A nanobody against a Tox-PAAR-like protein

The target was a Tox-PAAR-like domain-containing protein from Candidatus Paracaedibacteraceae: MAQLLVNNAIMMCSFGSAPCNLVVLDPTVQGGNNPMANIMDYVFPTNISGFKMCTSPGNPSVAAKFGAPSPCSPVISAPWAPGIPDVLVRNMPAVDNTCMLNCGFGGVINVNFAGQVNDMAT

The starting binder was a nanobody of 126 residues: EVQLQASGGGLVQAGGSLRLSCAASGRSLSGSVIAWFRQAPGKEREFVTAIIWNTGIPSYTDSVKGRFTISRDNAKNTVYLEMNSLKPEDTAVYYCATDRELADYIRLKTSGYDYWGQGTQVTVSS

The predicted pose of the binder on its target:
């Protein structure tokens, strides 16, 4: 069952060295006791602070070091996809743990833990 | 357990207004999302609007934005739908529905709602 994302969801980038917690500060809509995310909660550094080190060959700093890791500074220019169009959080589609973000340097950001287990996409 | 009673439907000419009510008994609507759905003949029930009881924050389907207004009255445990600038396309049986006090996000499908009122007919003539 797909689980809706809340504040402190745990994410991981395919080229990152460590996970990152999603930050959702707006408490207007909650699942249980946690602020719920929508597809617009994808902004670096507000919602996503980074995944420590990056090894992506699409990262110019990594390419310049012949593949040695560089600090993660993600380029995220599109919302979470695909989103949950029939569940609204702050009048935007919700996000579940199967949704993804793409970094402009080639990384794929996936959800390891939604931050809660009770509120489902369906 | 909650019981919902929808009322206020009727016959009105295009451009007219109606106010629907959804009165709840059996429990407080605190902590719930209350929605209006409508069903035209031969069609499935479709989402019209909902309100998060605790915050009063509404959501509307695109075809009714600017014309319909949902509100609640905590003292009367009642939700209202004020329908203005009515069109023949708004003709339907209107149902109110609510969930089991488990979340304050809005679901757009009927499967998101556990308790349903009896419908009230709205007919908009040309």
């Amino acid at each position: 069952m797909a689980q809706l994302l809340v504040n402190n969801a745990i994410m991981m980038c395919s080229f990152g060295s460590a996970p990152c917690n999603l930050v959702v500060l707006d408490p207007t809509v909650q699942g249980g006791n946690n602020p719920m995310a929508n597809i617009m909660d994808y902004v670096f550094p507000t919602n996503i602070s980074g995944f420590k080190m990056c090894t992506s060959p699409g990262n110019p700093s990594v390419a310049a070091k012949f593949g040695a890791p560089s600090p993660c500074s993600p380029v995220i220019s599109a919302p979470w996809a695909p989103g949950i169009p029939d569940v609204l959080v702050r009048n935007m589609p919700a996000v579940d743990n199967t949704c993804m973000l793409n970094c402009g340097f080639g990384g794929v950001i996936n959800v390891n833990f939604a931050g809660q287990v009770n509120d489902m996409a369906t | 357990e909650v019981q919902l009673q929808a009322s206020g439907g009727g016959l009105v000419q295009a451009g007219g207004s109606l106010r629907l009510s959804c009165a709840a008994s059996g429990r407080s609507l605190s902590g719930s999302v209350i929605a209006w759905f409508r069903q035209a003949p031969g069609k499935e029930r479709e989402f019209v609007t909902a309100i998060i009881w605790n915050t009063g924050i509404p959501s509307y389907t695109d075809s009714v934005k600017g014309r319909f207004t949902i509100s609640r009255d905590n003292a009367k445990n009642t939700v209202y739908l004020e329908m203005n600038s009515l069109k023949p396309e708004d003709t339907a049986v209107y149902y109110c529905a609510t969930d089991r006090e488990l979340a304050d996000y809005i679901r757009l499908k009927t499967s998101g709602y556990d308790y349903w009122g009896q419908g009230t007919q709205v007919t908009v003539s040309s």

Residues are numbered sequentially along each chain, without an antibody numbering scheme. All structures were predicted, and the effect of each mutation was inferred from calculation, not measured.

The site comprised the target strand V87 to V89 and surrounding loop residues. The binder's CDR3 ran along this strand, with I106 and L108 making backbone hydrogen bonds to target L88 and D86. Binder Y105 lay among target L4, M36, V87 and D119, while R107 reached the backbone of target M120 and A121. From CDR2, P58 and S59 hydrogen-bonded to target N91. Each round mutated the current lead, the best binder up to that point.

Round 1 tried K109H, and computed binding went down. The lysine had rested against target D86 in a salt bridge, whereas histidine only grazed it. A shorter, mostly uncharged side chain was probably a poor partner for the carboxylate.

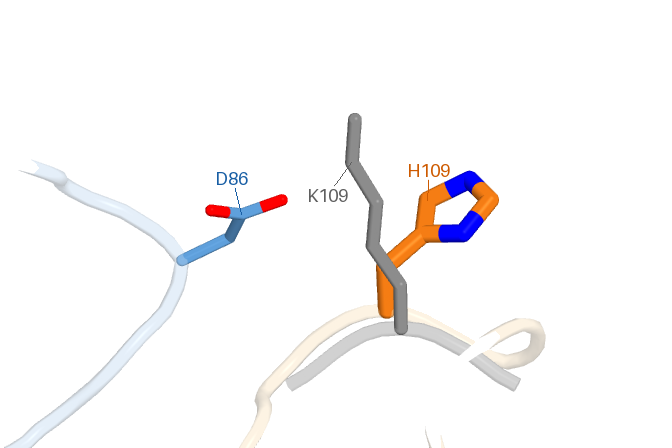
K109H beside target D86, with the old side chain in gray, the new one in orange and the target in blue. Dashes in these pictures mark polar contacts in a single prediction; the description keeps to bonds found in a majority of the models.

In round 2, D104N scored about level with the starting design and was not kept. Asparagine retained the contact with target V29 and added a hydrogen bond to the backbone of target Q30, without evident benefit.

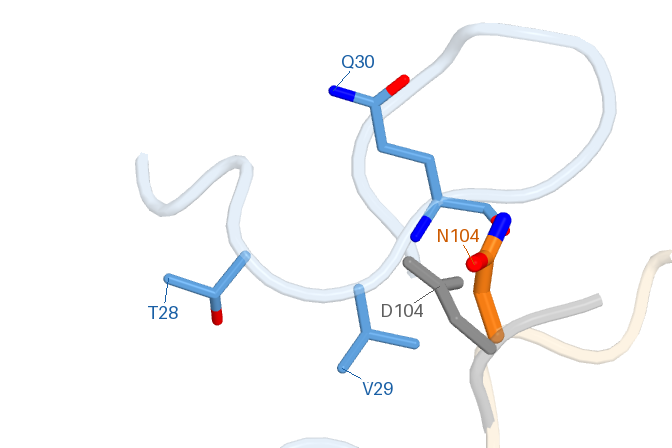
D104N with target T28, V29 and Q30.

Round 3 made D99S, which was favored by the calculation and became the current lead. Neither residue at this CDR3 position had a steady contact with the target, and binder R107 lost its packing against target V87. The contacts did not explain the gain, although an effect on the loop's shape or charge was possible.

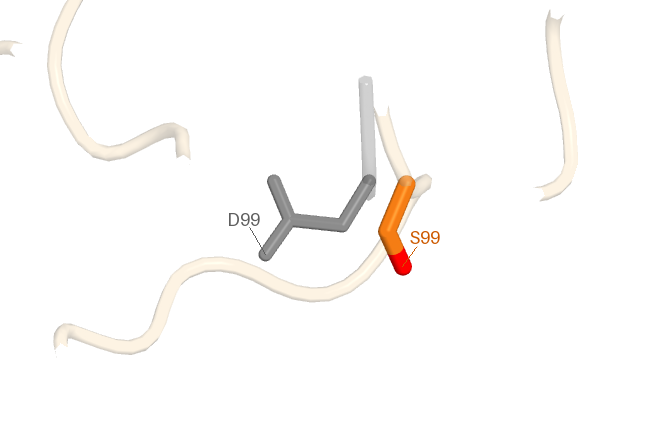
D99S, with no target residue near enough to be drawn.

Round 4 repeated D104N on the new lead, and computed binding was essentially unchanged. The bond to target Q30 appeared again and binder R107 regained target V87, but the lead kept D104.

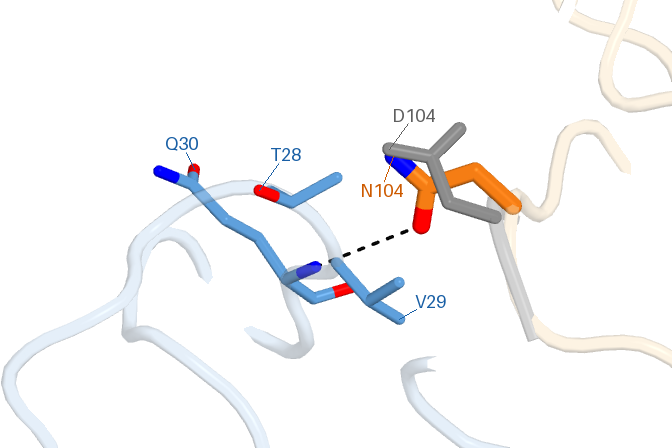
D104N in the S99 background, with target T28, V29 and Q30.

Y105A, in round 5, scored below the lead. Tyrosine had lain against target L4, M36, V87 and D119 and hydrogen-bonded to the last; alanine reached only M36. New contacts from binder D104 to target Q30 and from binder R107 to target V87 apparently could not replace the ring and its hydroxyl.

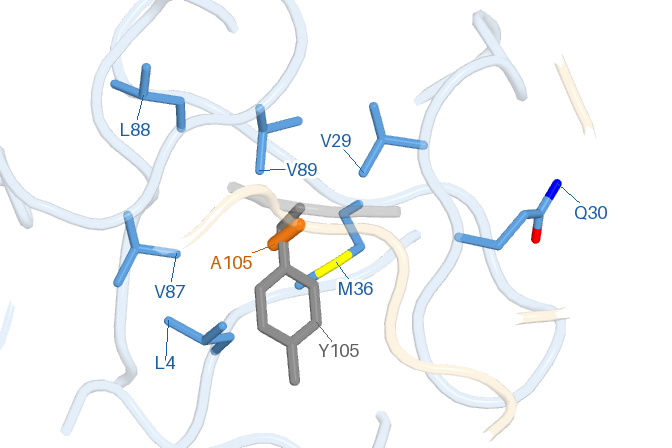
Y105A among target L4, V29, M36 and V87.

Round 6 combined D104G+Y105I+L108F, and predicted binding was weaker. Glycine only brushed target V29, and isoleucine lost target V87 and the hydrogen bond to D119. Phenylalanine preserved leucine's contacts, while binder E101 and R107 gained packing against target D119 and V87. The losses at 104 and 105 were plausible causes, though not separated here.

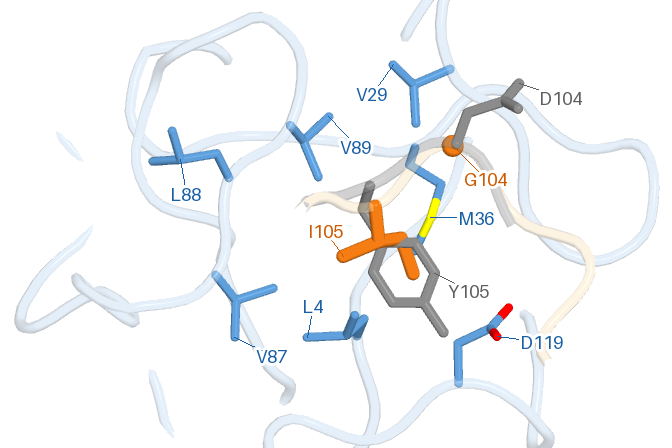
Y105I and D104G with target L4, V29, M36, V87 and D119.

In round 7, I52D+P58A+A103S scored far below the lead. Position 52 lost its light touch on target V29, position 58 lost its hydrogen bond to target N91, and position 103 still had no steady contact. The binder also shifted, and its R107 lost the bond to target A121. No single mutation could be blamed.

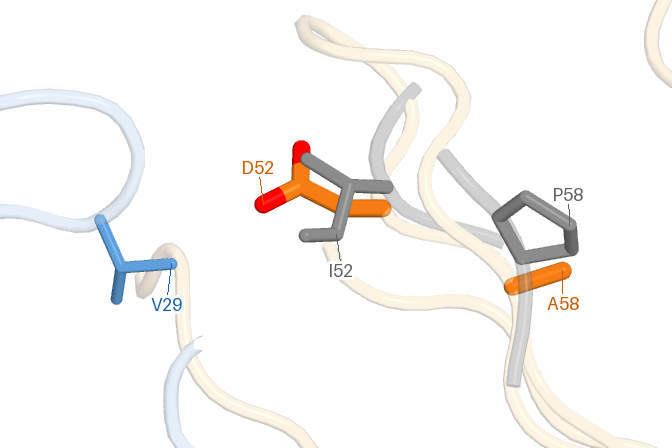
P58A and I52D with target V29.

Round 8 tried Y105E, and computed binding fell sharply. The calculation no longer placed the binder reliably. Glutamate would have brought a negative charge into a largely hydrophobic patch beside target D119, a likely reason why it fared worse than alanine.

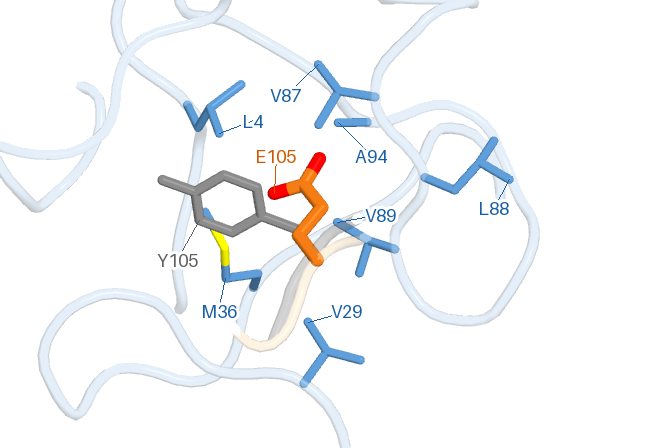
Y105E laid onto the earlier pose, with target L4, V29, M36 and V87.

I57F+R107K+L108Y, in round 9, was strongly disfavored and gave no dependable complex. In the lead, I57 had just brushed target T28, R107 had bonded to the backbone of target M120 and A121, and L108 had lain against target D86 and L88. Lysine may have been unable to reproduce arginine's bonds, or the new rings may have fitted poorly.

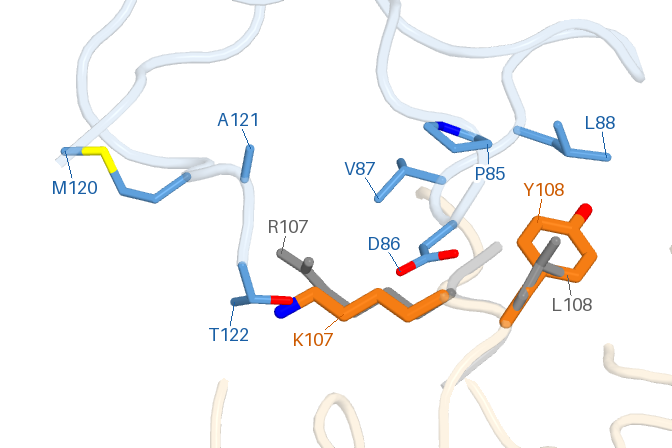
L108Y and R107K with target D86, V87, L88, M120 and A121.

Round 10 introduced N54S+A103G+D104N, which outperformed the lead in silico and replaced it. Position 54 had no steady contact before or after, while G103 now lightly touched target Q30, G31 and D119. N104 kept target V29, hydrogen-bonded to the backbone of target T28 and Q30, and paired its own backbone with Q30. Since D104N alone had twice made no difference, at least one companion mutation seemed to matter. Perhaps the flexible glycine let its neighbor settle against the target loop.

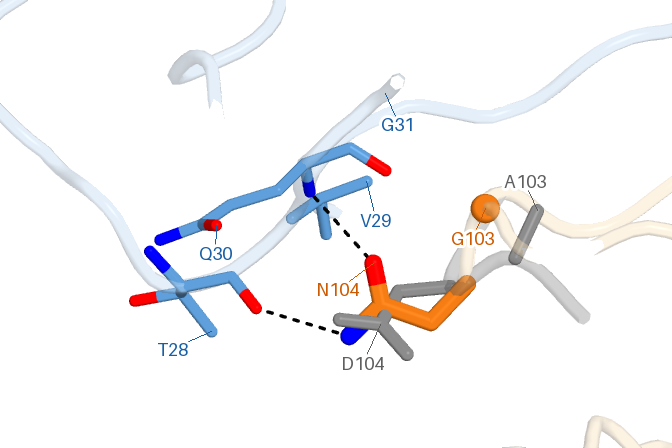
D104N and A103G with target T28, V29, Q30 and G31.

With I106G in round 11, predicted binding was much weaker, and the binder's placement became uncertain. Isoleucine had made a backbone hydrogen bond with target L88. Glycine can form the same bond in principle, so the branched side chain may have served to hold the backbone extended.

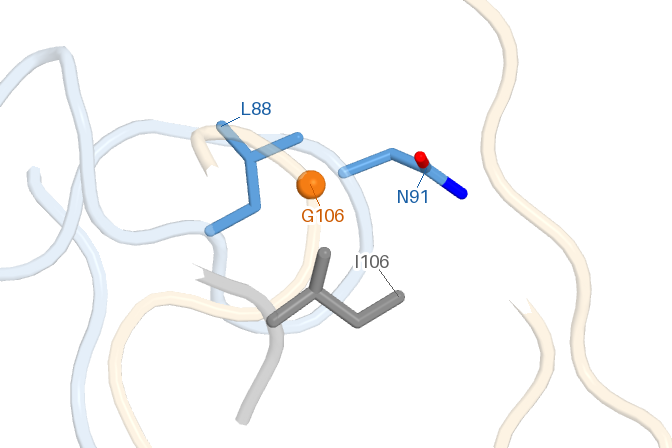
I106G laid onto the earlier pose, with target L88 and N91.

Round 12, I57H+N104S+I106F, scored far below the lead. Histidine packed more closely against target T28, and phenylalanine kept the backbone bond with target L88. Serine held on to target Q30 but lost T28 and V29. That loss may have contributed, though the contacts hardly accounted for so large a fall.

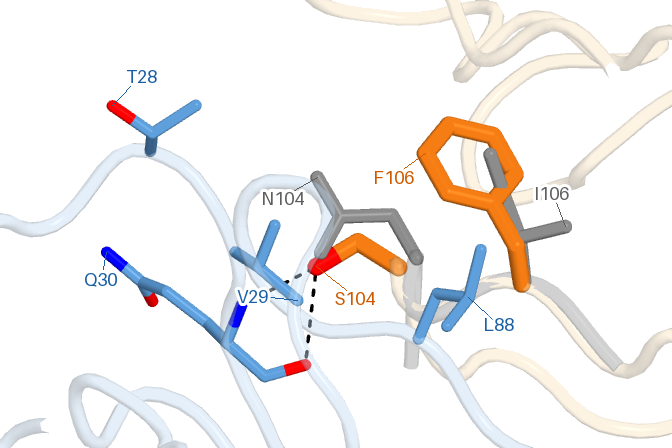
N104S and I106F with target T28, V29, Q30 and L88.

In round 13, S59D+Y105R+K109R sent computed binding steeply down and left no reliable pose. The mutations altered the binder's partners for target N91, the hydrophobic patch and D86 all at once. K109R conserved its charge, so the new charges at 105 and 59 were likelier suspects.

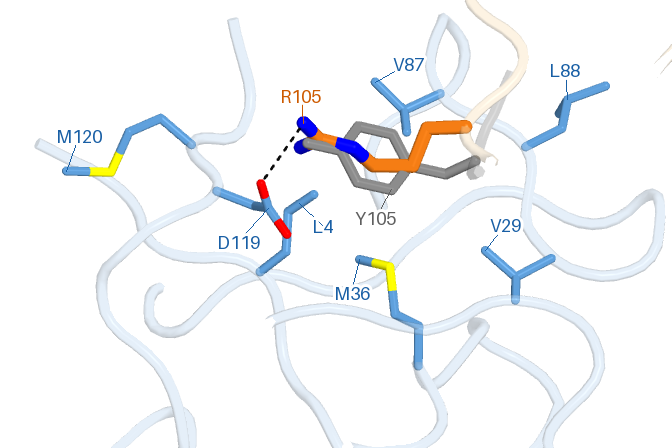
Y105R with target L4, M36, V87 and D119.

S59R+L108W+K109F, in round 14, underperformed badly in silico, again without a trustworthy complex. Phenylalanine could not replace lysine's salt bridge to target D86, and the bulkier residues at 59 and 108 may have crowded target N91 and L88.

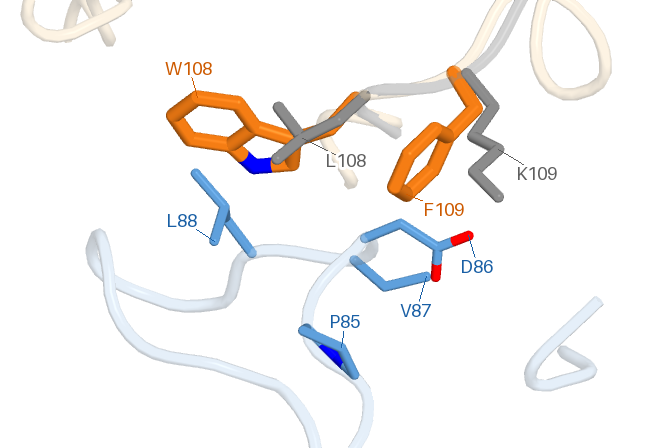
L108W and K109F laid onto the earlier pose, with target P85, D86, V87 and L88.

Round 15 made S59V+R107P+L108K, which the calculation strongly disfavored and could not place with confidence. Valine lacked serine's hydroxyl for bonding to target N91, and lysine put a charge where leucine had met target L88. Proline removed the side chain that had reached target M120 and A121, and may have distorted the paired backbone.

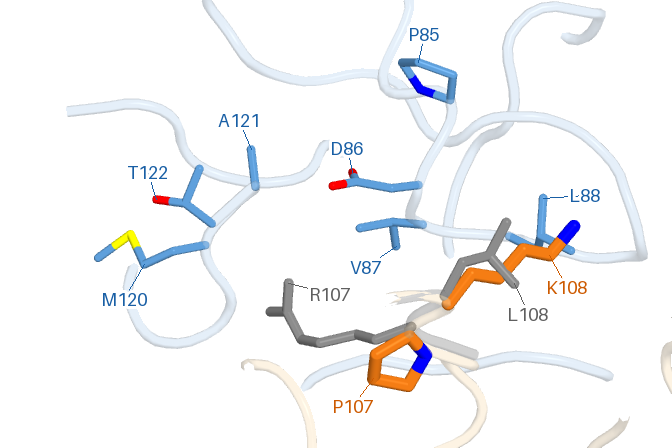
R107P and L108K laid onto the earlier pose, with target D86, V87, L88, M120 and A121.

In round 16, G103L+Y105D+L108V gave far weaker predicted binding and no settled pose. Aspartate in place of the tyrosine ring, near target D119, recalled Y105E. The added bulk at 103 and the shorter side chain at 108 could also have contributed.

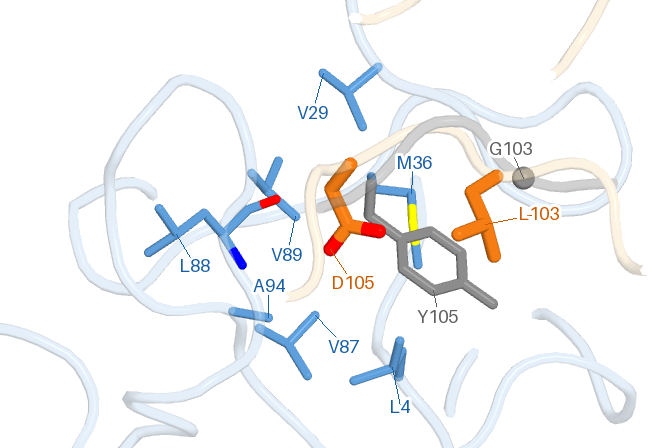
Y105D and G103L laid onto the earlier pose, with target L4, V29, M36 and V87.

Round 17 tried I52L+G103K+Y105L, and computed binding dropped a long way. Position 52 traded a faint contact with target V29 for one with T28, and K103 gained a salt bridge to target D119. However, L105 kept only target L4 and V87, and binder N104 lost a hydrogen bond to target Q30. The new ion pair apparently did not offset these losses.

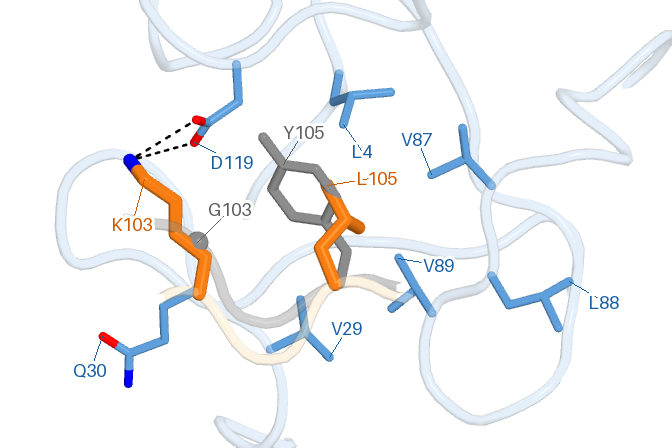
Y105L and G103K with target L4, Q30, V87 and D119.

L108G, in round 18, scored far below the lead, with no reliable placement. Leucine had combined a backbone bond to target D86 with packing against D86 and L88. Glycine probably both removed that packing and loosened the backbone.

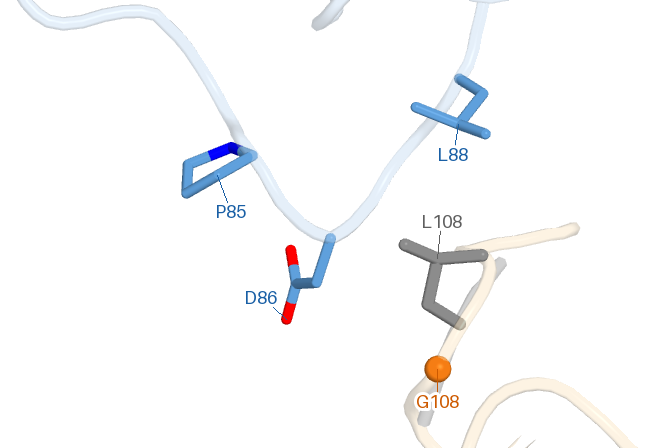
L108G laid onto the earlier pose, with target P85, D86 and L88.

The best design was the lead from round 10, carrying N54S+D99S+A103G+D104N. It scored far above the start and had a confidently predicted interface. Its sequence was: EVQLQASGGGLVQAGGSLRLSCAASGRSLSGSVIAWFRQAPGKEREFVTAIIWSTGIPSYTDSVKGRFTISRDNAKNTVYLEMNSLKPEDTAVYYCATSRELGNYIRLKTSGYDYWGQGTQVTVSS

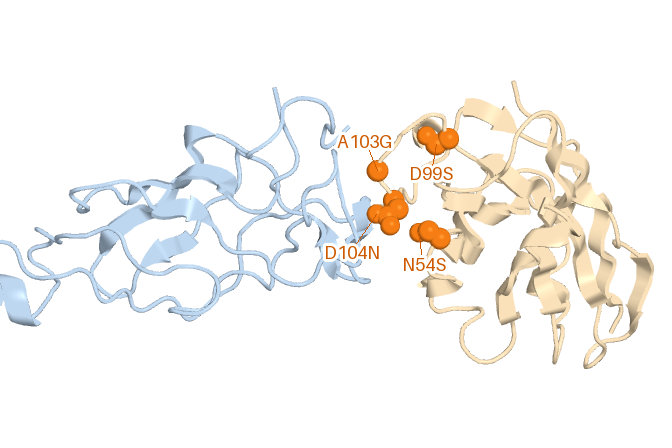
The final complex, with the target in pale blue, the binder in pale orange and the side chains that differ from the start as orange spheres.

The predictions favored a binder whose residues 104 to 109 carried the interface, supported by S59 at target N91. They preferred tyrosine at 105, with a ring for target L4, M36 and V87 and a hydroxyl for D119. They also favored aliphatic I106 and L108 pairing their backbones with target L88 and D86, and K109 forming a salt bridge with D86. Arginine at 107 reached the backbone of target M120 and A121, although neither it nor S59 was tested alone.

The computed gains came at the edge of this segment, from serine at 99 and from asparagine at 104 in the company of G103 and S54. The changes to avoid, by these predictions, were glycine at 106 or 108, a small or charged residue at 105, and loss of the positive charge at 109. An added hydrogen bond or salt bridge did not by itself ensure stronger predicted binding.